# Shaping a minibinder against an archaeal N-acetyltransferase

The starting design is a 63-residue minibinder that lays two helices against an N-acetyltransferase from a Candidatus Heimdallarchaeota archaeon.

Target sequence, possibly one domain of the protein: MKPKIRLATAYDIDAVFEIEKLCFNKLEQFDKNFFYLFLMRRNFEIFFVATIEDEAQESKLVGFIIAYLNKIGNYEIATVNVHPDFRNQRIGLELMVELEKAIKIIIPELVKSKKIDENSQNIIIELTVHDKNDTAIALYDKLEYKRLETIPNYYQKGKNGIRMIKSLKLK

Starting binder: MRDLSGLSIEEISKIMREAQERVQEMEENPEKLSGKIRDEYDELEELLDEGIAELVRRRRENQ

The binder's first helix rests against the target's Glu28, Asp31, Asn33, Phe34 and Leu37. Its second makes most of the contacts, running from the target's Arg41 and Lys71, across an aromatic patch around Phe34, to Glu20 and Tyr154. A short tail follows.

All structures and effects here come from computed models of the interface, not from measurements. Each round changes the template, meaning the best design so far.

## Round 1

Problem: With Glu45Tyr/Arg59Tyr/Arg60Leu/Glu61Phe, would you predict a stronger or weaker binder?

Solution: Much weaker, by prediction. The variant has no reliable placement, so only the old contacts can guide us. In the template's second helix, Glu45 forms a salt bridge with the target's Arg41, and Arg59 with its Glu20. Tyrosine can replace neither charge, which may explain the loss. The template stays.

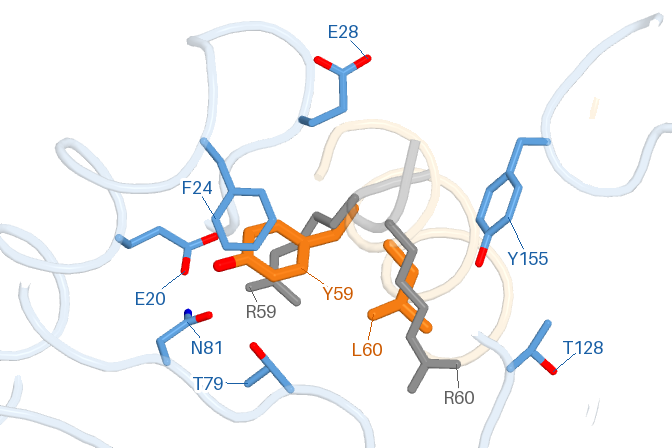
Arg59Tyr/Arg60Leu laid onto the earlier pose near the target's Glu20, Thr79 and Tyr155, with old side chains gray, new ones orange and target residues blue. Throughout, dashed lines are the polar contacts of just the one model drawn; some don't hold up in repeat predictions, and the text doesn't count them.

## Round 2

Problem: Is the interaction likely to be reinforced by Ile52Val/Arg57Leu?

Solution: No, it is predicted to be undermined, and the variant's position is uncertain. Binder Ile52 sits among the target's Phe34, Phe38 and Tyr68, where valine would fill less space. Binder Arg57 hydrogen-bonds to the backbone of the target's Tyr154, which leucine's side chain cannot do. Either could matter, and neither change is kept.

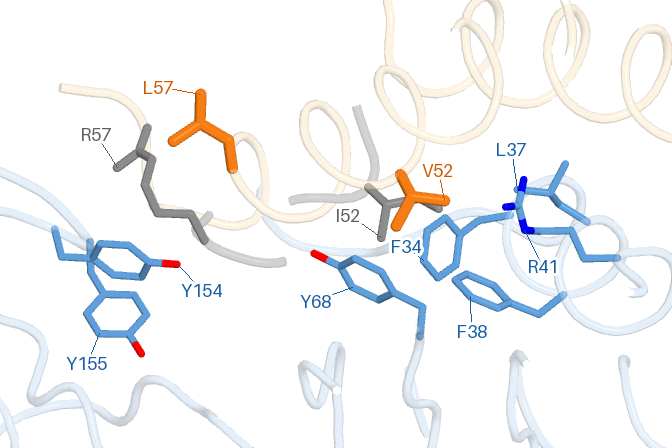
Ile52Val/Arg57Leu with the target's Phe34, Phe38, Tyr68 and Tyr154.

## Round 3

Problem: Characterise the predicted binding outcome of Leu48Trp/Asp49Glu/Arg57Ile/Arg58Asn.

Solution: Severely impaired binding is predicted, with no dependable pose. Binder position 57 again loses its hydrogen-bonding side chain, while bulky tryptophan replaces a leucine that only grazes the target's Arg41. Binder Asp49, which pairs with that arginine, is lengthened too. We cannot separate these effects, and the template stands.

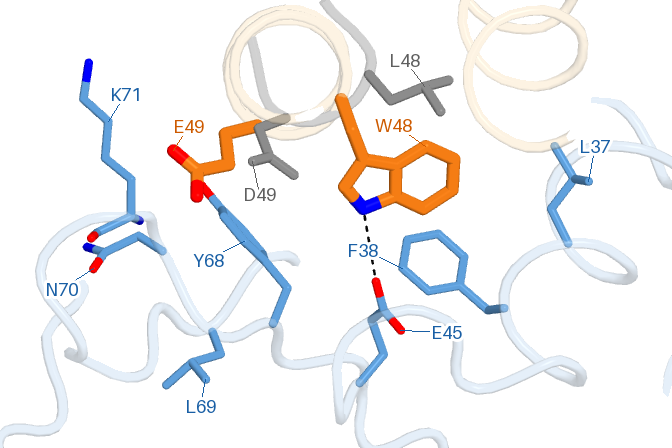
Leu48Trp/Asp49Glu with the target's Leu37, Phe38, Tyr68 and Lys71.

## Round 4

Problem: Would you expect Met16Trp/Gln20Asn to give a stronger or weaker binder?

Solution: Weaker, in the prediction, and without a trustworthy pose. In the first helix, Met16 leans on the target's Phe34 and Gln20 on its Leu37. A rigid indole may not fit where flexible methionine does, and asparagine has less reach than glutamine. Both changes are dropped.

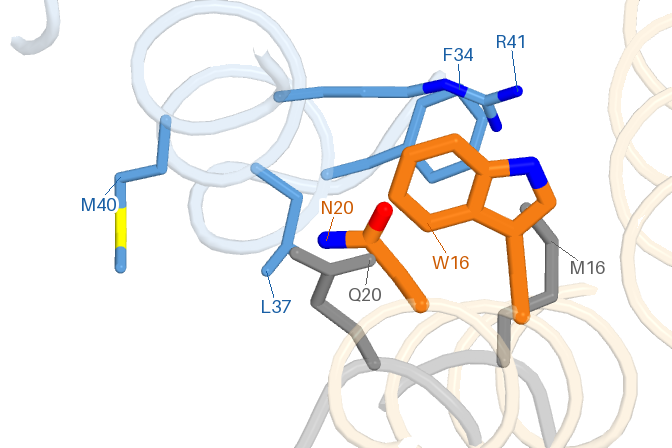
Met16Trp/Gln20Asn with the target's Phe34, Leu37 and Arg41.

## Round 5

Problem: Is Asp49Glu/Ala53Arg likely to reinforce the interaction?

Solution: Yes, it is predicted to be greatly reinforced. Binder Ala53 only brushes the target's Tyr68, whereas Arg53 reaches a salt bridge with its Glu76. Binder Glu49 gives up the aspartate's pairing with the target's Arg41, lies against its Tyr68 and Asn70, and hydrogen-bonds to its Lys71 backbone.

Glu49 also comes close to the target's Glu76, a repulsion that Arg53 may offset. The whole pose shifts, bringing binder Val56 onto the target's Phe30 and binder Arg57 onto its Tyr155. The changes share the credit, and this variant becomes the template.

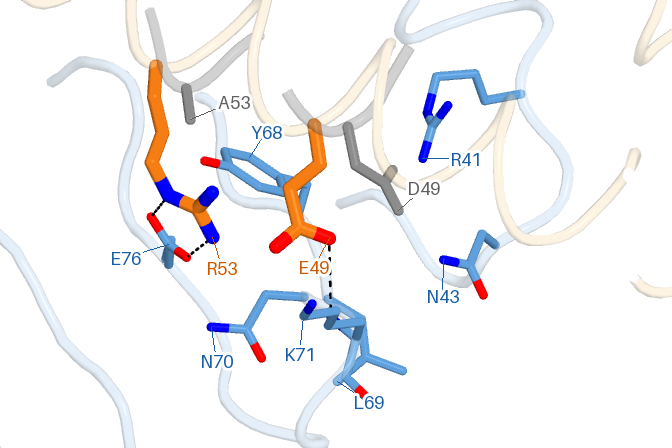
Asp49Glu/Ala53Arg with the target's Arg41, Tyr68, Lys71 and Glu76.

## Round 6

Problem: What binding outcome would you predict for Glu27Arg/Glu45Arg/Arg58Phe/Arg59Gln?

Solution: Binding is predicted to be badly impaired, and no convincing pose emerges. Binder positions 27 and 45 turn positive near the target's Arg42 and Arg41, inviting repulsion. Neutral Gln59 cannot keep the salt bridge to the target's Glu20. Charge mismatch is a plausible cause, and nothing is carried forward.

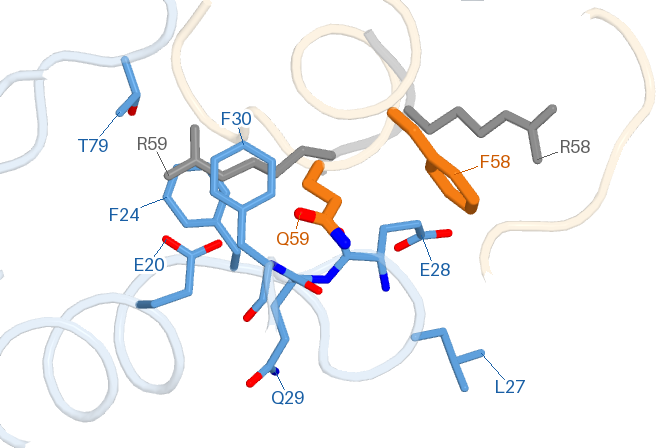
Arg59Gln/Arg58Phe laid onto the earlier pose near the target's Glu20, Phe24, Glu28 and Thr79.

## Round 7

Problem: If Ile9Lys/Glu46Asp/Arg60Asn/Glu61Ala were made, would the predicted binder be stronger or weaker?

Solution: Stronger, by prediction. Binder Ile9 merely rests on the target's Glu28, while Lys9 hydrogen-bonds to the backbone of its Lys26 and Gln29. The smaller Asn60 and Ala61 settle against the target's Tyr155, where their predecessors contacted its Phe24, Asn25 and Glu28.

Binder Gln20 gains a hydrogen bond to the target's Arg41, and binder Asn62 one to its Glu28. Together these gains seem to outweigh the losses, which include the salt bridge from binder position 46 to the target's Lys71. All four changes enter the template.

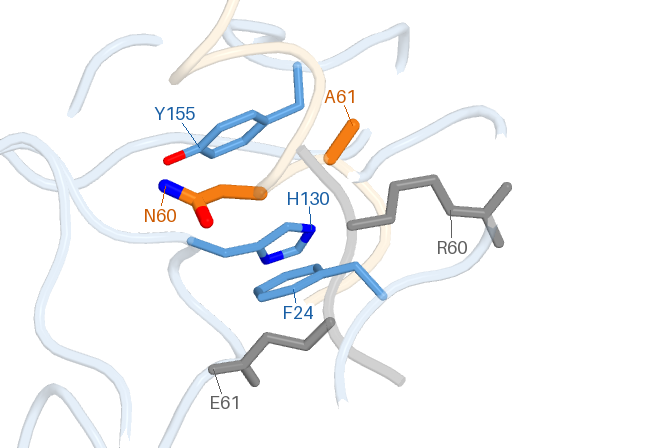
Arg60Asn/Glu61Ala with the target's Phe24, His130 and Tyr155, the old binder laid onto the new pose.

## Round 8

Problem: Is the interaction likely to be reinforced by Arg17Gln/Glu45Met/Glu49Asp/Arg53Met?

Solution: No, the model has it undermined. Binder Asp49 recovers the salt bridge to the target's Arg41, but Met45 loses its own, and the hydrogen bond to the target's Lys71 backbone goes. Binder Met53 has length without charge and cannot pair with the target's Glu76. The exchange looks unfavorable, and the template stays.

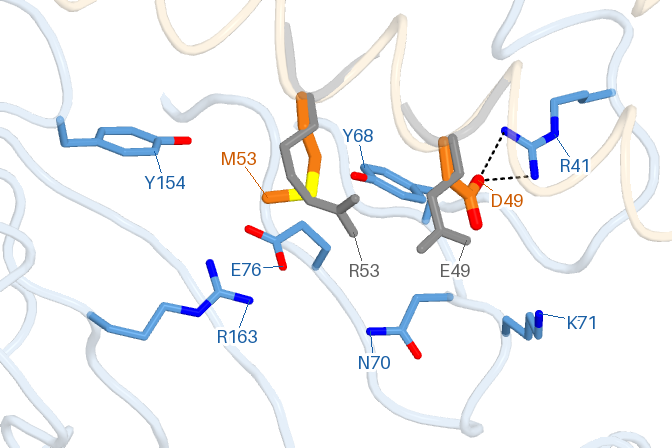
Glu49Asp/Arg53Met with the target's Arg41, Tyr68, Lys71 and Glu76.

## Round 9

Problem: Characterise the expected binding outcome of Lys9Leu/Arg59Lys/Ala61Lys/Asn62Leu.

Solution: Sharply impaired binding is expected. Binder Lys59 keeps the bonds to the target's Glu20 and Thr79, though it loses touch with Glu28. The leucines forfeit hydrogen bonds, from binder position 9 to the target's Lys26 and Gln29, and from 62 to its Glu28 and Lys159. Keeping the charge at 59 does not rescue this combination, so it is set aside.

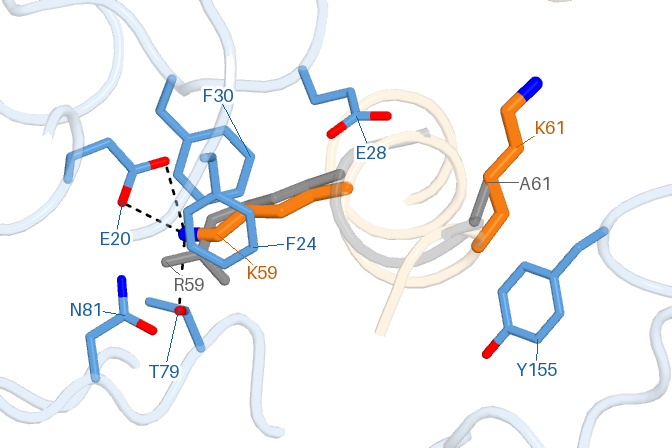
Arg59Lys/Ala61Lys with the target's Glu20, Glu28, Thr79 and Tyr155.

## Round 10

Problem: Would you predict a stronger or weaker binder from Gln20Glu/Glu45Trp/Val56Phe/Asn60Phe?

Solution: Far weaker, according to the model. Binder Phe56 extends valine's contacts to the target's Phe34, Phe38 and Thr79, but binder Ile52 comes away from the target's Phe34 and Leu37. Binder positions 20 and 45 both lose their bonds to the target's Arg41. The added bulk may displace good contacts, and the template is retained.

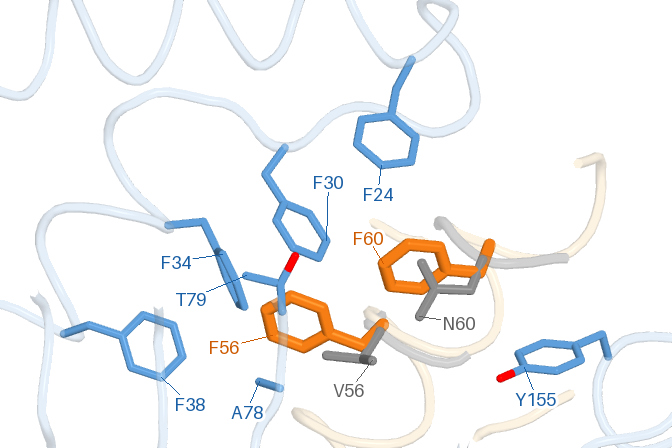
Val56Phe/Asn60Phe with the target's Phe24, Phe30, Phe34 and Tyr155.

## Round 11

Problem: Is Glu50Met/Arg58Ile likely to reinforce the interaction?

Solution: No, it is predicted to be left much as it is. Binder position 50 has no consistent target contact with either side chain, and position 58 only skims the target's loop around Glu28. There seems little to gain or lose here, and neither change is adopted.

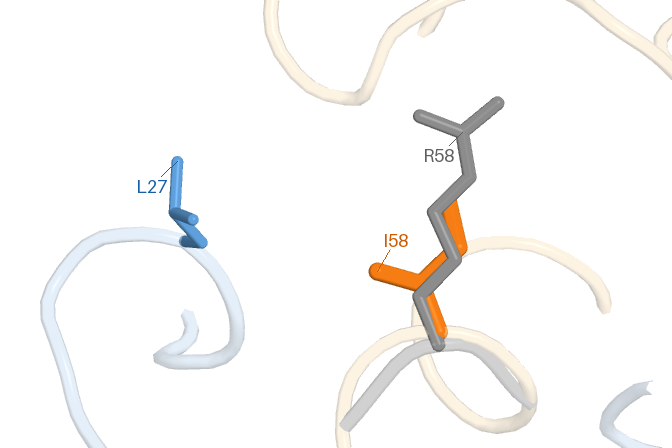
Arg58Ile beside the target's Leu27.

## Round 12

Problem: How would you characterise predicted binding after Gln20Asn/Met26Ile?

Solution: Essentially unchanged, by prediction. Binder Asn20 still lies against the target's Leu37 and Arg41, though without the hydrogen bond, and binder position 26 makes no regular contact. This tolerance suggests that tryptophan was the larger problem in round 4, although that template was different. The current one stays.

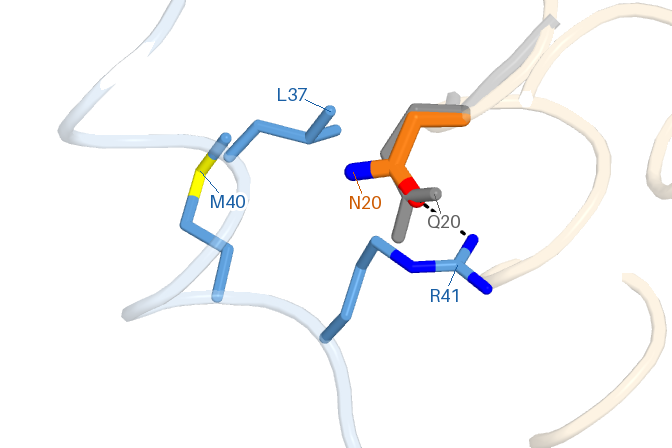
Gln20Asn with the target's Leu37, Met40 and Arg41.

## Round 13

Problem: With Arg17Asn/Arg53Leu/Val56Ile/Gln63Leu, would you expect a stronger or weaker binder?

Solution: Weaker, as modelled. Binder Ile56 keeps valine's contacts, while Asn17 and Leu63 add contact with the target's Asn33 and Asn133, respectively. Binder Leu53, however, loses the salt bridge to the target's Glu76. As in round 8, that loss is a likely contributor, and the changes are discarded.

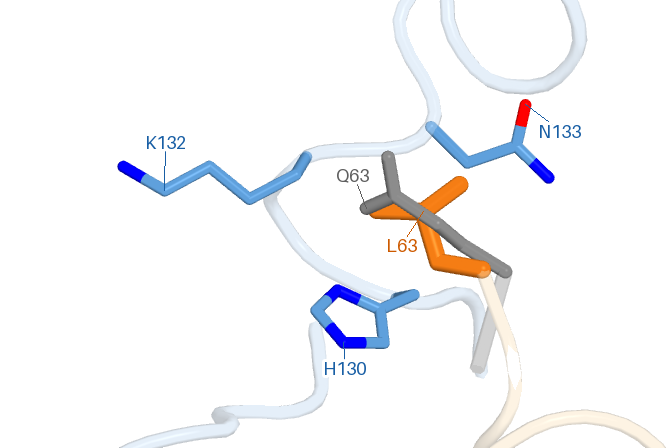
Gln63Leu with the target's His130, Lys132 and Asn133.

## Round 14

Problem: Is the interaction likely to be reinforced by Arg53Tyr/Leu55Phe/Arg57Lys/Arg59Phe?

Solution: No, it is predicted to be heavily undermined, and the pose shifts. Binder Tyr53 and Phe59 lose the salt bridges to the target's Glu76 and Glu20. Binder Lys57 stays positive but drops the hydrogen bonds to the backbone of the target's Tyr154 and Tyr155. The new contact between binder Phe55 and the target's Phe30 apparently cannot compensate. The template holds.

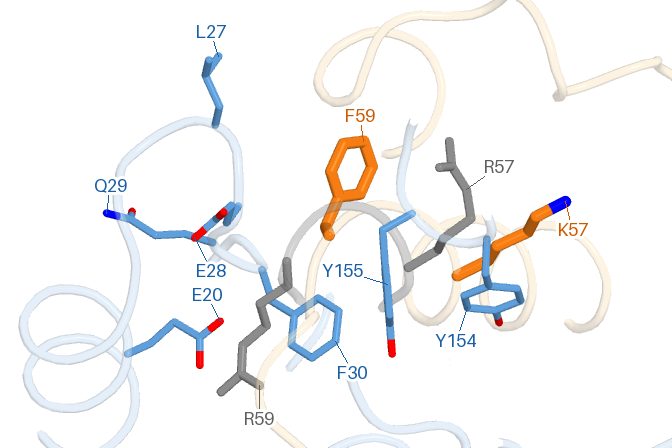
Arg59Phe/Arg57Lys with the target's Glu20, Phe30, Tyr154 and Tyr155.

## Round 15

Problem: Characterise the predicted binding outcome of Leu48Val/Arg58Ile.

Solution: Binding is predicted to be about unchanged. Binder Val48 sits more firmly against the target's Leu37 and Arg41 than leucine does, and Ile58 stays peripheral. The extra contact brings no clear benefit, so the template is kept.

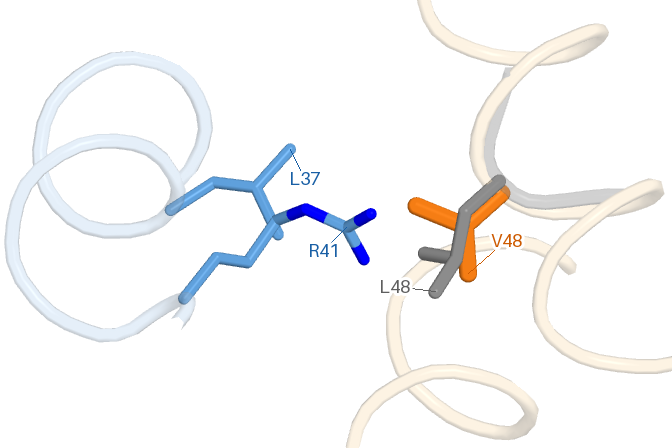
Leu48Val with the target's Leu37 and Arg41.

## Round 16

Problem: If Arg58Ile/Asn62Gly were made, would you predict a stronger or weaker binder?

Solution: Neither; predicted binding is comparable to before. Glycine removes the tail's hydrogen bonds from position 62 to the target's Glu28 and Lys159. Those bonds seem dispensable, so their loss alone probably does not explain round 9. The template carries on unaltered.

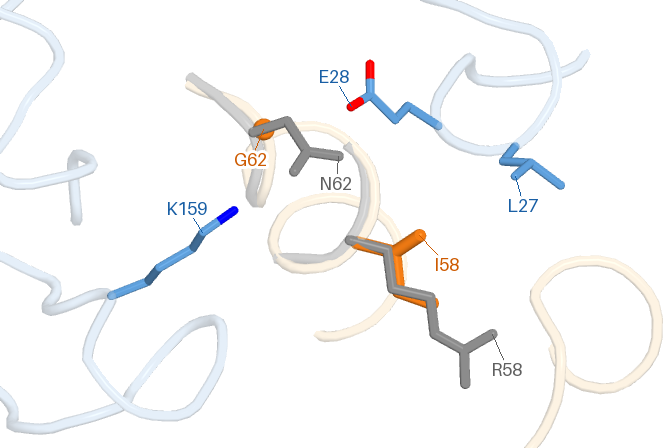
Asn62Gly/Arg58Ile with the target's Leu27, Glu28 and Lys159.

## Round 17

Problem: Is Leu55Trp/Gln63Thr likely to reinforce the interaction?

Solution: No, it is predicted to be undermined. Binder Trp55 keeps leucine's contact with the target's Phe34 and adds Phe30, while the shorter Thr63 largely withdraws from the target's His130 and Lys132. Crowding or the looser tail could be responsible, but the contacts do not settle it. Neither change is kept.

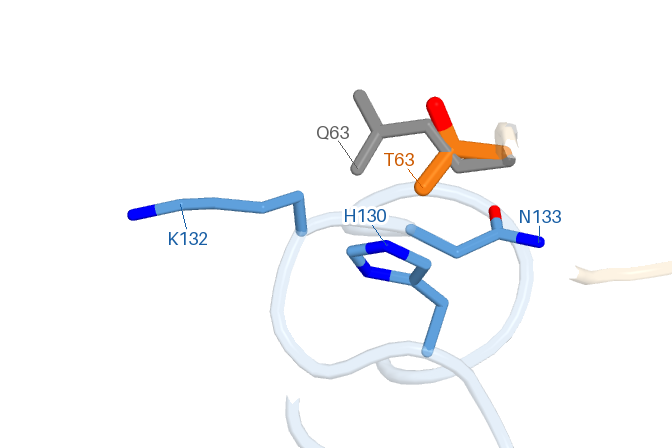
Gln63Thr with the target's His130, Lys132 and Asn133.

## What this target wants

The best design is the template from round 7, carrying Ile9Lys/Glu46Asp/Asp49Glu/Ala53Arg/Arg60Asn/Glu61Ala. It has a confidently modelled interface and is predicted to bind far better than the start.

Final binder: MRDLSGLSKEEISKIMREAQERVQEMEENPEKLSGKIRDEYDELEDLLEEGIRELVRRRNANQ

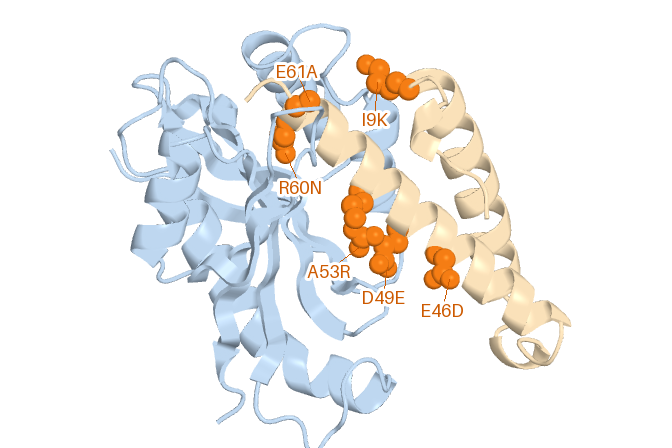
The final complex, with the target pale blue, the binder pale orange and side chains that differ from the start as orange spheres.

Because changes come in groups, the preferences at single positions are inferences. The predictions favor a second helix with a compact aliphatic center, where Ile52, Leu55 and Val56 meet the target's Phe30, Phe34 and Phe38.

Around that center, they favor matched charges and hydrogen bonds. Binder Arg53 pairs with the target's Glu76, Arg59 with its Glu20, and Glu45 with its Arg41. Binder Arg57 holds the backbone of the target's Tyr154 and Tyr155. Every variant that replaces one of these four residues fares worse.

The favored design also uses Glu49 and Lys9 to reach target backbone, and small side chains at binder positions 60 and 61 beside the target's Tyr155. Binder positions 26, 50, 58 and 62 accept at least some substitutions with little predicted effect.

The predictions argue against trading the charged anchors for hydrophobic residues, placing positive charge opposite the target's Arg41, or putting large aromatics at binder positions 55 and 56, even when they touch more of the target.